User: The target is a DUF5076 domain-containing protein from Brevundimonas.

Target sequence: MDAAALEQRSLPVPEGLDAPEEQVIELARVWWNGTGPIMNLRPALAEPGNMGVVLAEMAWLYSHAYAEHHGLDRAVAFKAICDSWDKSHAQVAQAAEAETAK

Starting nanobody, numbered sequentially along its chain: QVQLQESGGGLVQAGGSLRLSCAASGNIDIILIMGWYRQAPGKEREFVASIGLLGFTNYADSVKGRFTISRDNAKNTVYLQMNSLKPEDTAVYYCAVNVQYFDEGYRVARYWGQGTQVTVSS

Predicted structure:
């Protein structure tokens, strides 16, 4: 599938990106490729902790999306996202330690 | 279908303070960003301050240190505390919000208030 066809399947640019133009920056583009996520990332926020807040807001907003579109209880969906987050970070830490030990 | 009601504007002497409020009502799922903009006669509208859902703030350089933005998510209300006011702060102040919707797919919509006049005299 060429890039133009993929762009037609992308999410639209949200309204209200009207801060001073130099301050409006796309931080990430994330696709699911059947097996896992593929993403382009731009670490434009100077403090990594601020990116952590962005990711936390995304998790919260997804809990509402799951409640609306999948009929889940919002709090249950949020807990599931957070539990998988913690588990996945532990797995990443284990993989990083194994690679360093080689 | 979202209405924004600004209040708290008025006439104040230089060095004084005002607190603006803007309450959002209507068809609202989640308000992401709330902000204040201003327009003086003969000038373009300019950014003043904004606050995100989880507390990120941004200020124009001209107001940094004098103005403080805050929000009350339970009331869907944003505030602008304006201290050490100067004549160049005279303008119509508009609030604006971004609202995330989930019931018609995922979309973000932008809404603006009607504005409130702030006049700072020397």
């Amino acid at each position: 599938m060429d890039a133009a066809a993929l762009e037609q399947r992308s999410l639209p640019v949200p309204e209200g990106l009207d801060a001073p133009e130099e301050q409006v920056i796309e931080l990430a583009r994330v696709w699911w490729n059947g097996t896992g996520p593929i993403m382009n990332l731009r670490p434009a926020l100077a403090e990594p902790g601020n990116m952590g807040v962005v990711l936390a807001e995304m998790a919260w907003l997804y809990s509402h999306a799951y409640a609306e579109h999948h009929g889940l209880d919002r709090a249950v969906a949020f807990k599931a996202i957070c539990d998988s987050w913690d588990k996945s970070h532990a797995q990443v830490a284990q993989a990083a330690e194994a690679e360093t030990a080689k | 279908q979202v209405q924004l009601q600004e209040s708290g504007g008025g006439l104040v002497q230089a060095g004084g303070s005002l607190r603006l409020s803007c309450a959002a009502s209507g068809n609202i799922d989640i308000i992401l960003i709330m902000g204040w903009y201003r327009q003086a006669p003969g000038k373009e509208r300019e950014f003043v301050a904004s606050i995100g859902l989880l507390g990120f703030t941004n200020y124009a350089d001209s107001v940094k240190g004098r103005f403080t933005i805050s929000r009350d998510n339970a009331k869907n209300t944003v505030y602008l505390q304006m201290n050490s006011l100067k004549p160049e702060d005279t303008a119509v102040y508009y609030c604006a919000v971004n609202v995330q919707y989930f019931d018609e797919g995922y979309r973000v919509a932008r809404y603006w208030g009607q504005g409130t006049q702030v006049t700072v005299s020397s």

Every structure here, and every gain, loss or lack of change, is a computational estimate rather than a measurement.

What do the binder swaps Gly52Ser and Phe56Leu do in the first trial?

Reply: Together they are predicted to stabilize the complex, and this design becomes the reference. Both sit in CDR2. Gly52 has no steady contact, whereas Ser52 hydrogen-bonds to target Glu57, as the backbone of binder Leu54 now does too. Leu56 keeps target Asn50 and Val53 but gives up Val54, and Leu54 leaves Val53. The new bonds may outweigh the lost packing, though neither swap is tested alone.

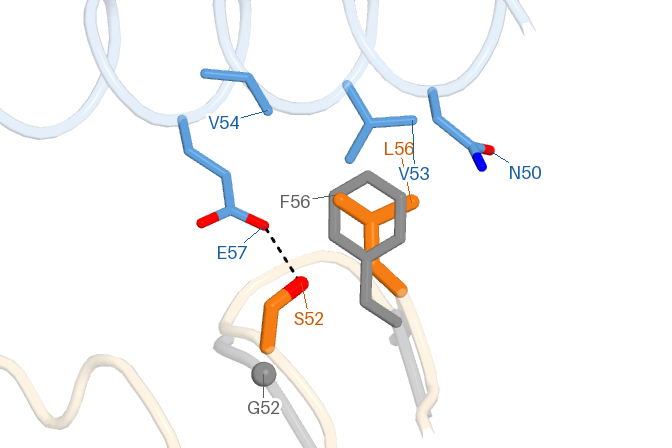
Gly52Ser and Phe56Leu, with old side chains in gray, new ones in orange, and target Asn50, Val53, Val54 and Glu57 in blue. The close-ups each come from a single predicted structure, whose polar contacts are dashed; the discussion ignores those that don't recur across predictions.

User: What about Leu32Tyr in CDR1?

Reply: Predicted affinity falls sharply. Leu32 rests against target Leu61, while tyrosine finds no steady partner. Its larger, more polar side chain probably fits this hydrophobic spot poorly.

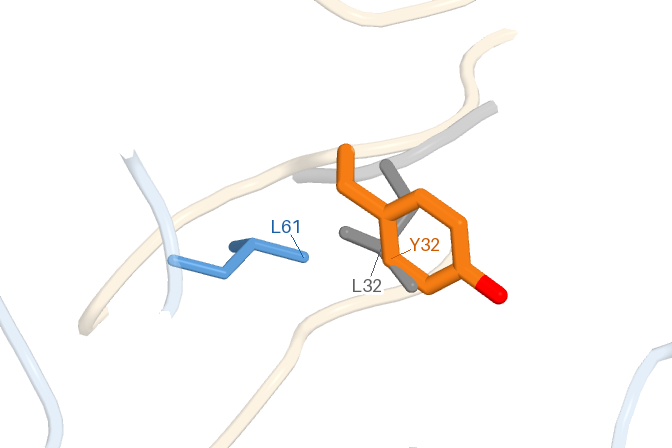
Leu32Tyr beside target Leu61.

User: And Leu32Asn with Ser52Asp?

Reply: The pair comes out far behind in the prediction. The binder cannot be placed reliably, so its new contacts are unknown. Asparagine would put a polar group by target Leu61, and aspartate a negative charge by target Glu57. Either could hurt.

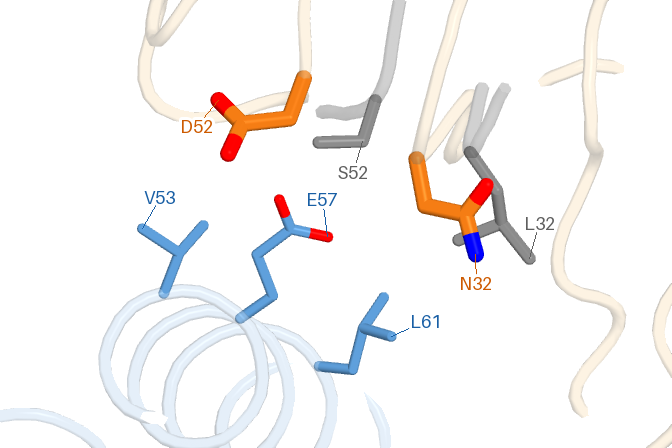
Leu32Asn and Ser52Asp with target Val53, Glu57 and Leu61.

User: How does Asn98Leu in CDR3 fare?

Reply: Predicted affinity is essentially unchanged, so the reference keeps Asn98. A hydrogen bond to the backbone of target Glu15 gives way to packing against Gly16, while contacts with target Pro14, Pro20 and Gln23 drop out elsewhere. The contacts do not explain why this costs so little.

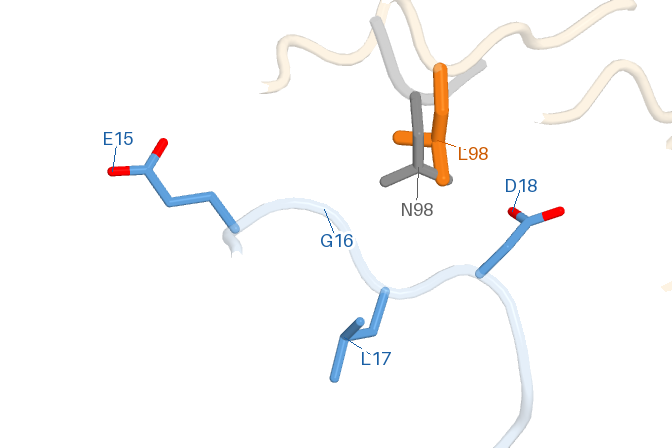
Asn98Leu next to target residues Glu15 through Asp18.

User: What happens with Asn58Leu in CDR2?

Reply: Predicted affinity rises, and Leu58 joins the reference. Asn58 hydrogen-bonds to target Gln23, and leucine lies against that same residue. Covering the glutamine's carbon chain may be worth more than a hydrogen bond that competes with water.

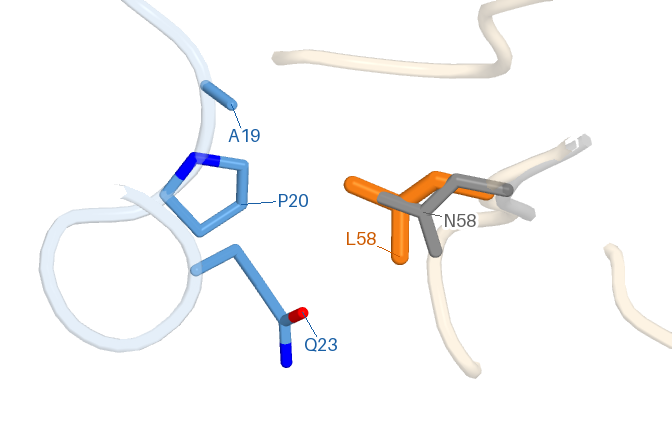
Asn58Leu with target Ala19, Pro20 and Gln23.

User: What about Leu56Met together with Asp103Gln?

Reply: These swaps are predicted to destabilize the complex. Met56 touches target Asn50 and Val53 just as leucine does, but binder Ser52 and Leu54 lose their hydrogen bonds to target Glu57. In CDR3, position 103 trades a backbone hydrogen bond to target His69 for contact with Glu68. The lost bonds are a plausible cause, though the blame cannot be assigned to one swap.

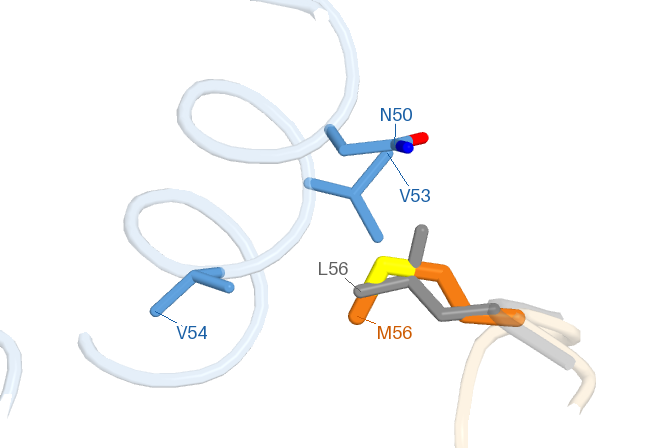
Leu56Met with target Asn50, Val53 and Val54.

User: How does Arg110Lys in CDR3 compare?

Reply: It comes out behind in the prediction. Lysine keeps the salt bridge to target Asp18 but loses arginine's backbone hydrogen bond to Glu15 and its packing against Glu15 and Gly16. Binder Tyr37 and Asn98 also lose hydrogen bonds to this loop, although Val108 gains one. Positive charge alone seems insufficient, and arginine's broad guanidinium group may help organize the neighboring contacts.

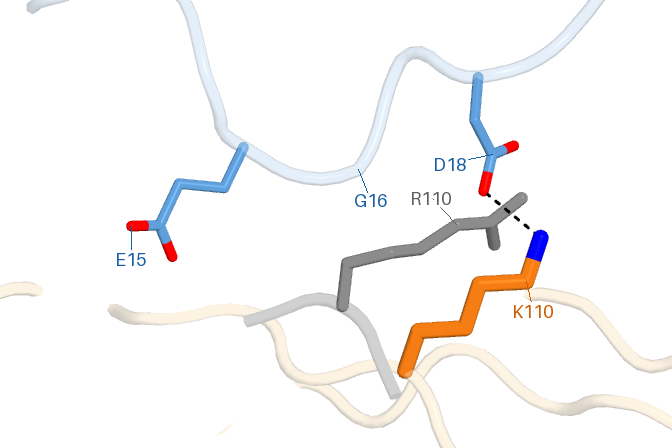
Arg110Lys with target Glu15, Gly16 and Asp18.

User: And Leu53Tyr in CDR2?

Reply: The prediction is about level, and Leu53 stays. Tyrosine still touches target Glu57 and adds packing and a hydrogen bond with Trp60. However, the backbone bond to Glu57 disappears, as does binder Tyr106's contact with target Ala65. The gains and losses may cancel.

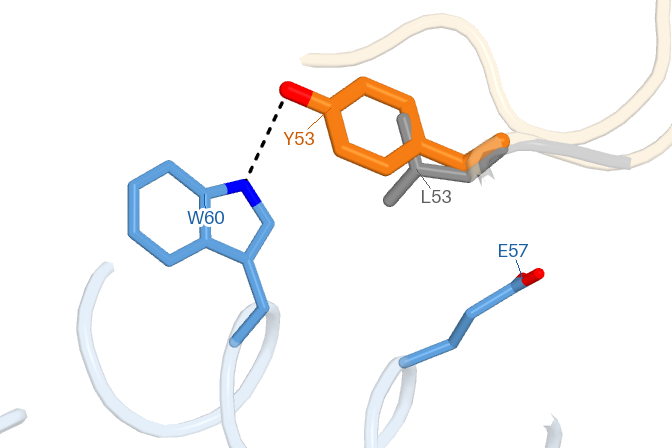
Leu53Tyr beside target Glu57 and Trp60.

User: What do Phe102Gly and Ala109Tyr do in CDR3?

Reply: Predicted affinity falls. The Phe102 ring lies along a target helix, across Leu61, His64, Ala65 and Glu68, and glycine retains only the backbone hydrogen bond to target His69. Position 109 merely grazes target Glu15 with either side chain. Losing the ring is the likelier cause, although this trial does not isolate it.

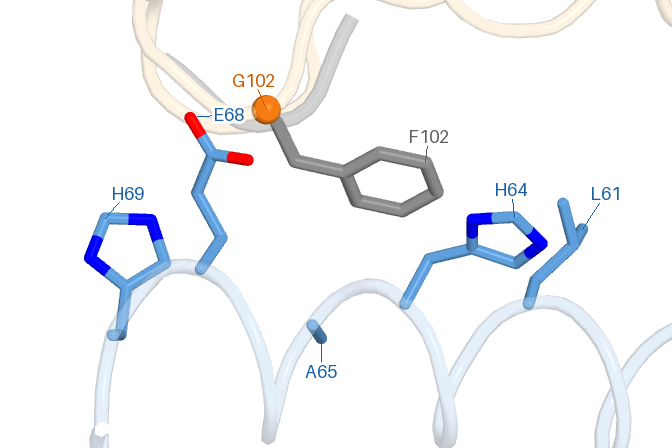
Phe102Gly with target Leu61, His64, Ala65, Glu68 and His69.

User: What about Leu56Ile with Phe102Tyr?

Reply: This combination is predicted to destabilize the complex. Ile56 keeps target Asn50 and Val53. Tyr102 preserves most of the ring's contacts, but hydrogen-bonds to the backbone of target Leu61 instead of packing against that residue. A hydroxyl may be costly to bury here, or isoleucine's branching may fit less well.

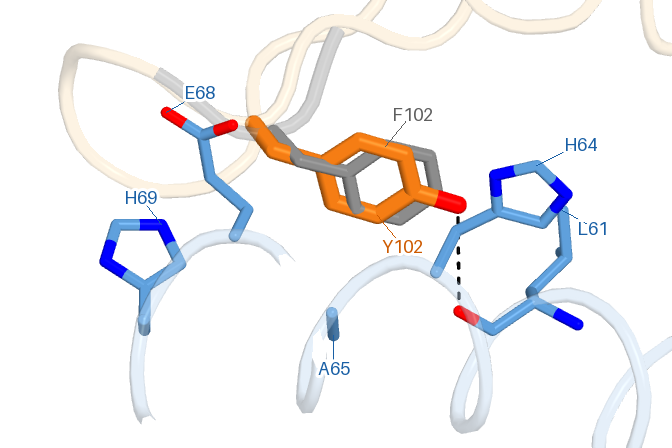
Phe102Tyr with target Leu61, His64, Ala65, Glu68 and His69.

User: How does Ser52Pro turn out?

Reply: It comes out far behind in the prediction. Proline cannot donate serine's hydrogen bond to target Glu57 and makes no steady contact. Binder Leu56 also loses target Asn50 and Val53, and framework Phe47 loses target Pro20, which suggests that the rigid ring distorts CDR2.

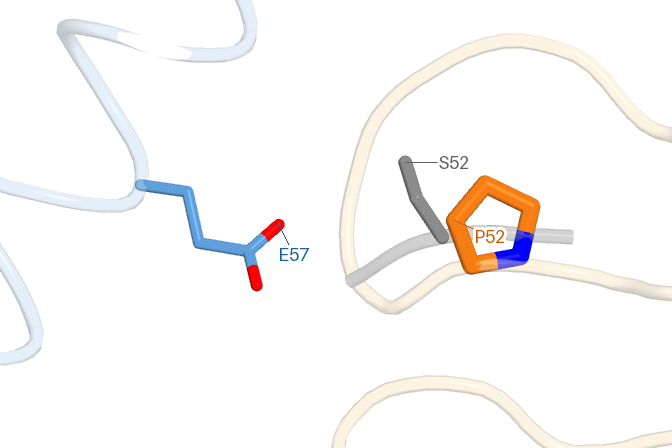
Ser52Pro beside target Glu57.

User: What is the effect of combining Ile30Val, Leu58Asn and Arg110Asp?

Reply: Predicted affinity falls steeply. In CDR1, Val30 keeps isoleucine's contacts with target Leu61 and His64, but Asn58 hardly reaches target Gln23. Asp110 touches target Leu17 in place of Glu15, Gly16 and Asp18, and binder Tyr37 and Asn98 lose their hydrogen bonds to that loop. Replacing a salt bridge with charge repulsion probably contributes, though all three swaps share the result.

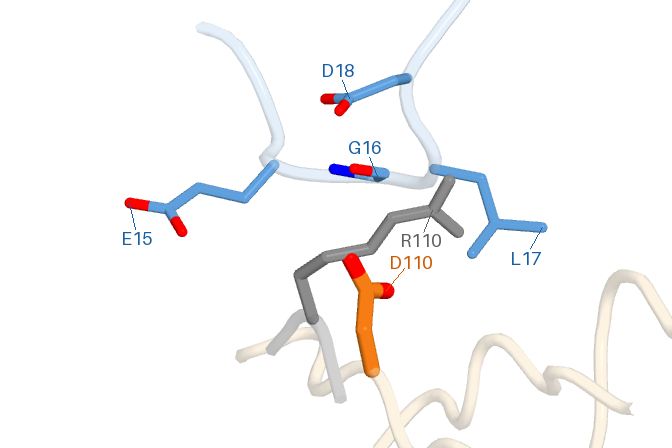
Arg110Asp with target Glu15, Gly16, Leu17 and Asp18.

User: And Leu32Phe?

Reply: It is predicted to destabilize the complex greatly. Like tyrosine, phenylalanine loses target Leu61 and finds no other steady partner. It has no hydroxyl, so the shared problem is probably the size or flat shape of the ring.

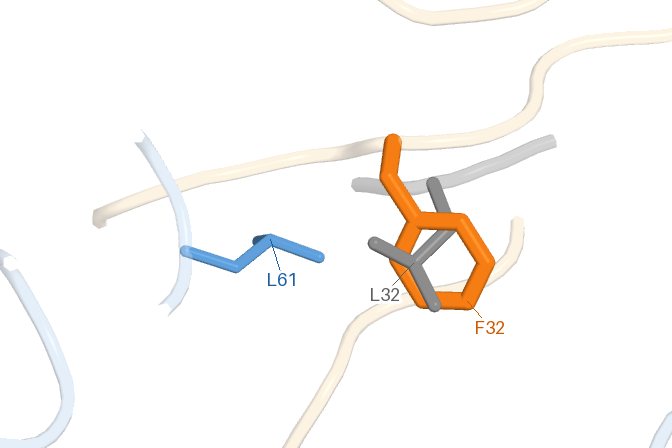
Leu32Phe beside target Leu61.

User: What does Leu58Phe do?

Reply: Predicted affinity falls by a wide margin. Phenylalanine loses leucine's contact with target Gln23. Elsewhere, binder Phe47, Phe102 and Tyr106 let go of target Pro20, Leu61 and Ala65, respectively. The extra bulk may shift how the whole binder sits.

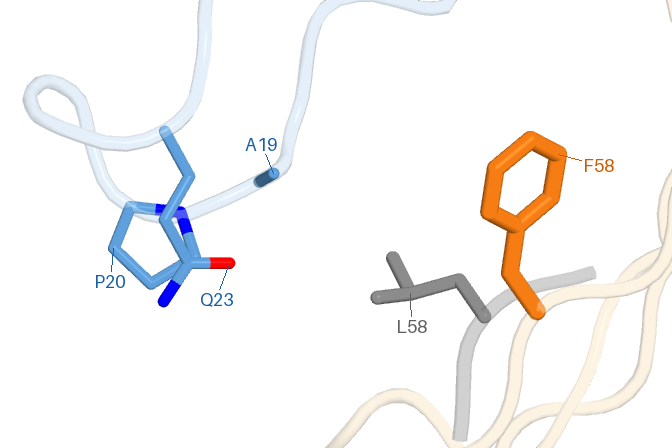
Leu58Phe with target Ala19, Pro20 and Gln23.

User: How about Ile30Glu, Gln100Met and Tyr106Gly together?

Reply: They come out ahead in the prediction, and all three enter the reference. Glu30 still lies against target Leu61 and His64, and adds hydrogen bonds to Trp60 and His64 and a salt bridge to Arg74. In CDR3, Met100 settles against target Leu61, which glutamine only brushes, and binder Leu53 now reaches it too. Gly106 gives up tyrosine's contacts with target Ala65 and His69. The new polar bonds and fuller cover of Leu61 plausibly outweigh that loss, but no single swap can take the credit.

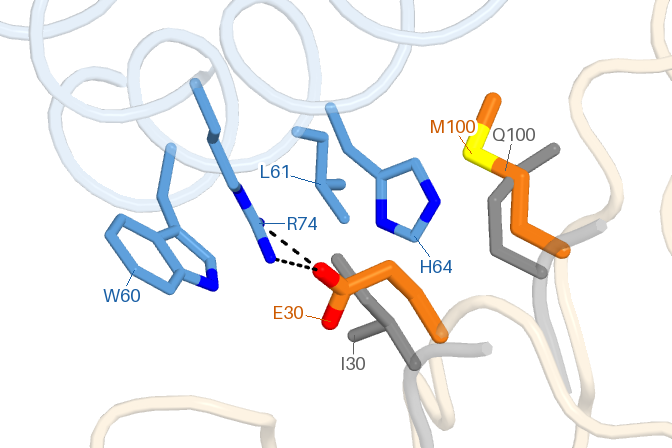
Ile30Glu and Gln100Met with target Trp60, Leu61, His64 and Arg74.

User: What happens with Glu30Val and Leu58Asn?

Reply: The pair is predicted to destabilize the complex strongly. Valine keeps the packing against target Leu61 and His64 but cannot make glutamate's bonds to Trp60, His64 and Arg74. Asn58 exchanges packing against target Gln23 for a hydrogen bond. Asparagine already trails leucine in the single-swap trial, so both changes may contribute.

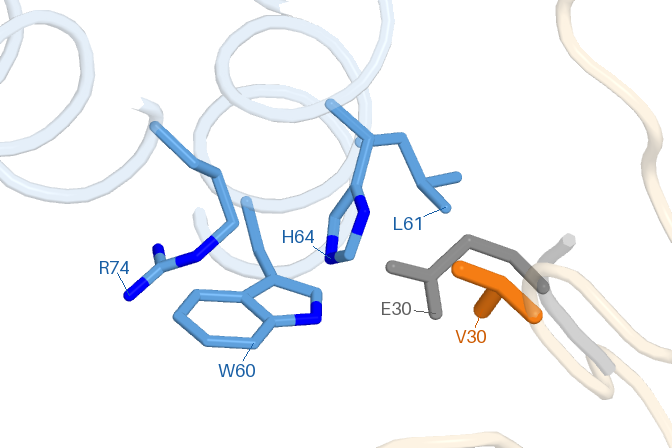
Glu30Val with target Trp60, Leu61, His64 and Arg74.

User: And Leu58Asn with Arg110Asp?

Reply: Predicted affinity falls sharply. Asn58 has no steady partner. Asp110 touches target Gly16 and Leu17 but loses the Asp18 salt bridge and the backbone bond to Glu15. Binder Tyr37, Phe47 and Val108 also lose contacts along that target loop, consistent with its acidic residues repelling aspartate, although the two swaps are not separated.

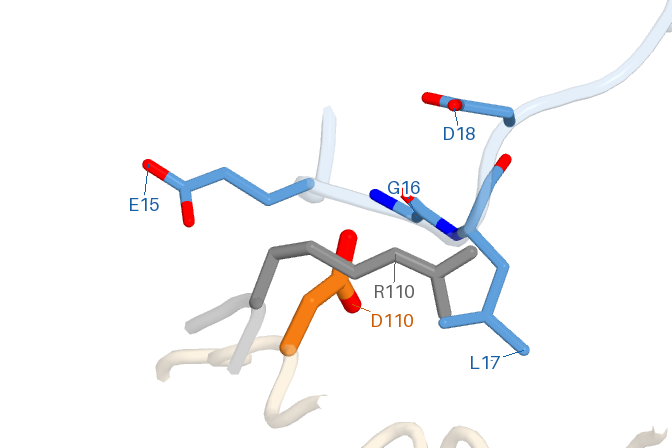
Arg110Asp next to target residues Glu15 through Asp18.

User: Which design is best overall, and what does this target want from a binder?

Reply: The best carries Ile30Glu, Gly52Ser, Phe56Leu, Asn58Leu, Gln100Met and Tyr106Gly. It comes out far ahead of the starting nanobody in the prediction, with a confidently modelled interface.

Final sequence: QVQLQESGGGLVQAGGSLRLSCAASGNIDEILIMGWYRQAPGKEREFVASISLLGLTLYADSVKGRFTISRDNAKNTVYLQMNSLKPEDTAVYYCAVNVMYFDEGGRVARYWGQGTQVTVSS

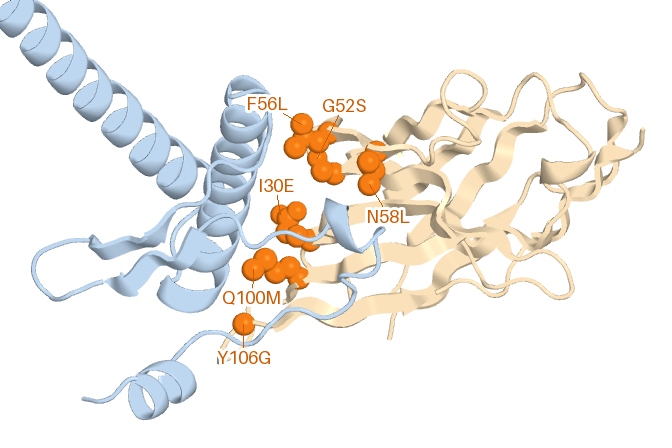
The whole final complex, with the target in pale blue, the binder in pale orange and the side chains that differ from the start as orange spheres.

The predictions favor hydrophobic cover around target Leu61, supplied by binder Leu32, Leu53, Met100 and Phe102. They also favor polar partners along the same helical surface: glutamate at binder position 30 for target Trp60, His64 and Arg74, and a small hydrogen-bond donor, serine, at 52 for target Glu57. Several of these choices are tested only in combination.

At the target's acidic loop, they favor arginine at binder position 110, which engages Glu15 and Asp18 with support from binder Tyr37 and Asn98. Leucine is the preferred partner for target Gln23 at binder position 58. There is some latitude at 53 and 98, where tyrosine and leucine, respectively, make little predicted difference.

Single swaps argue against aromatic rings at binder positions 32 and 58, proline at 52 and lysine at 110. With less certainty, the combined swaps argue against aspartate at 52 or 110, where it faces the target's own negative charges, and against removing the ring at 102 or adding a hydroxyl to it.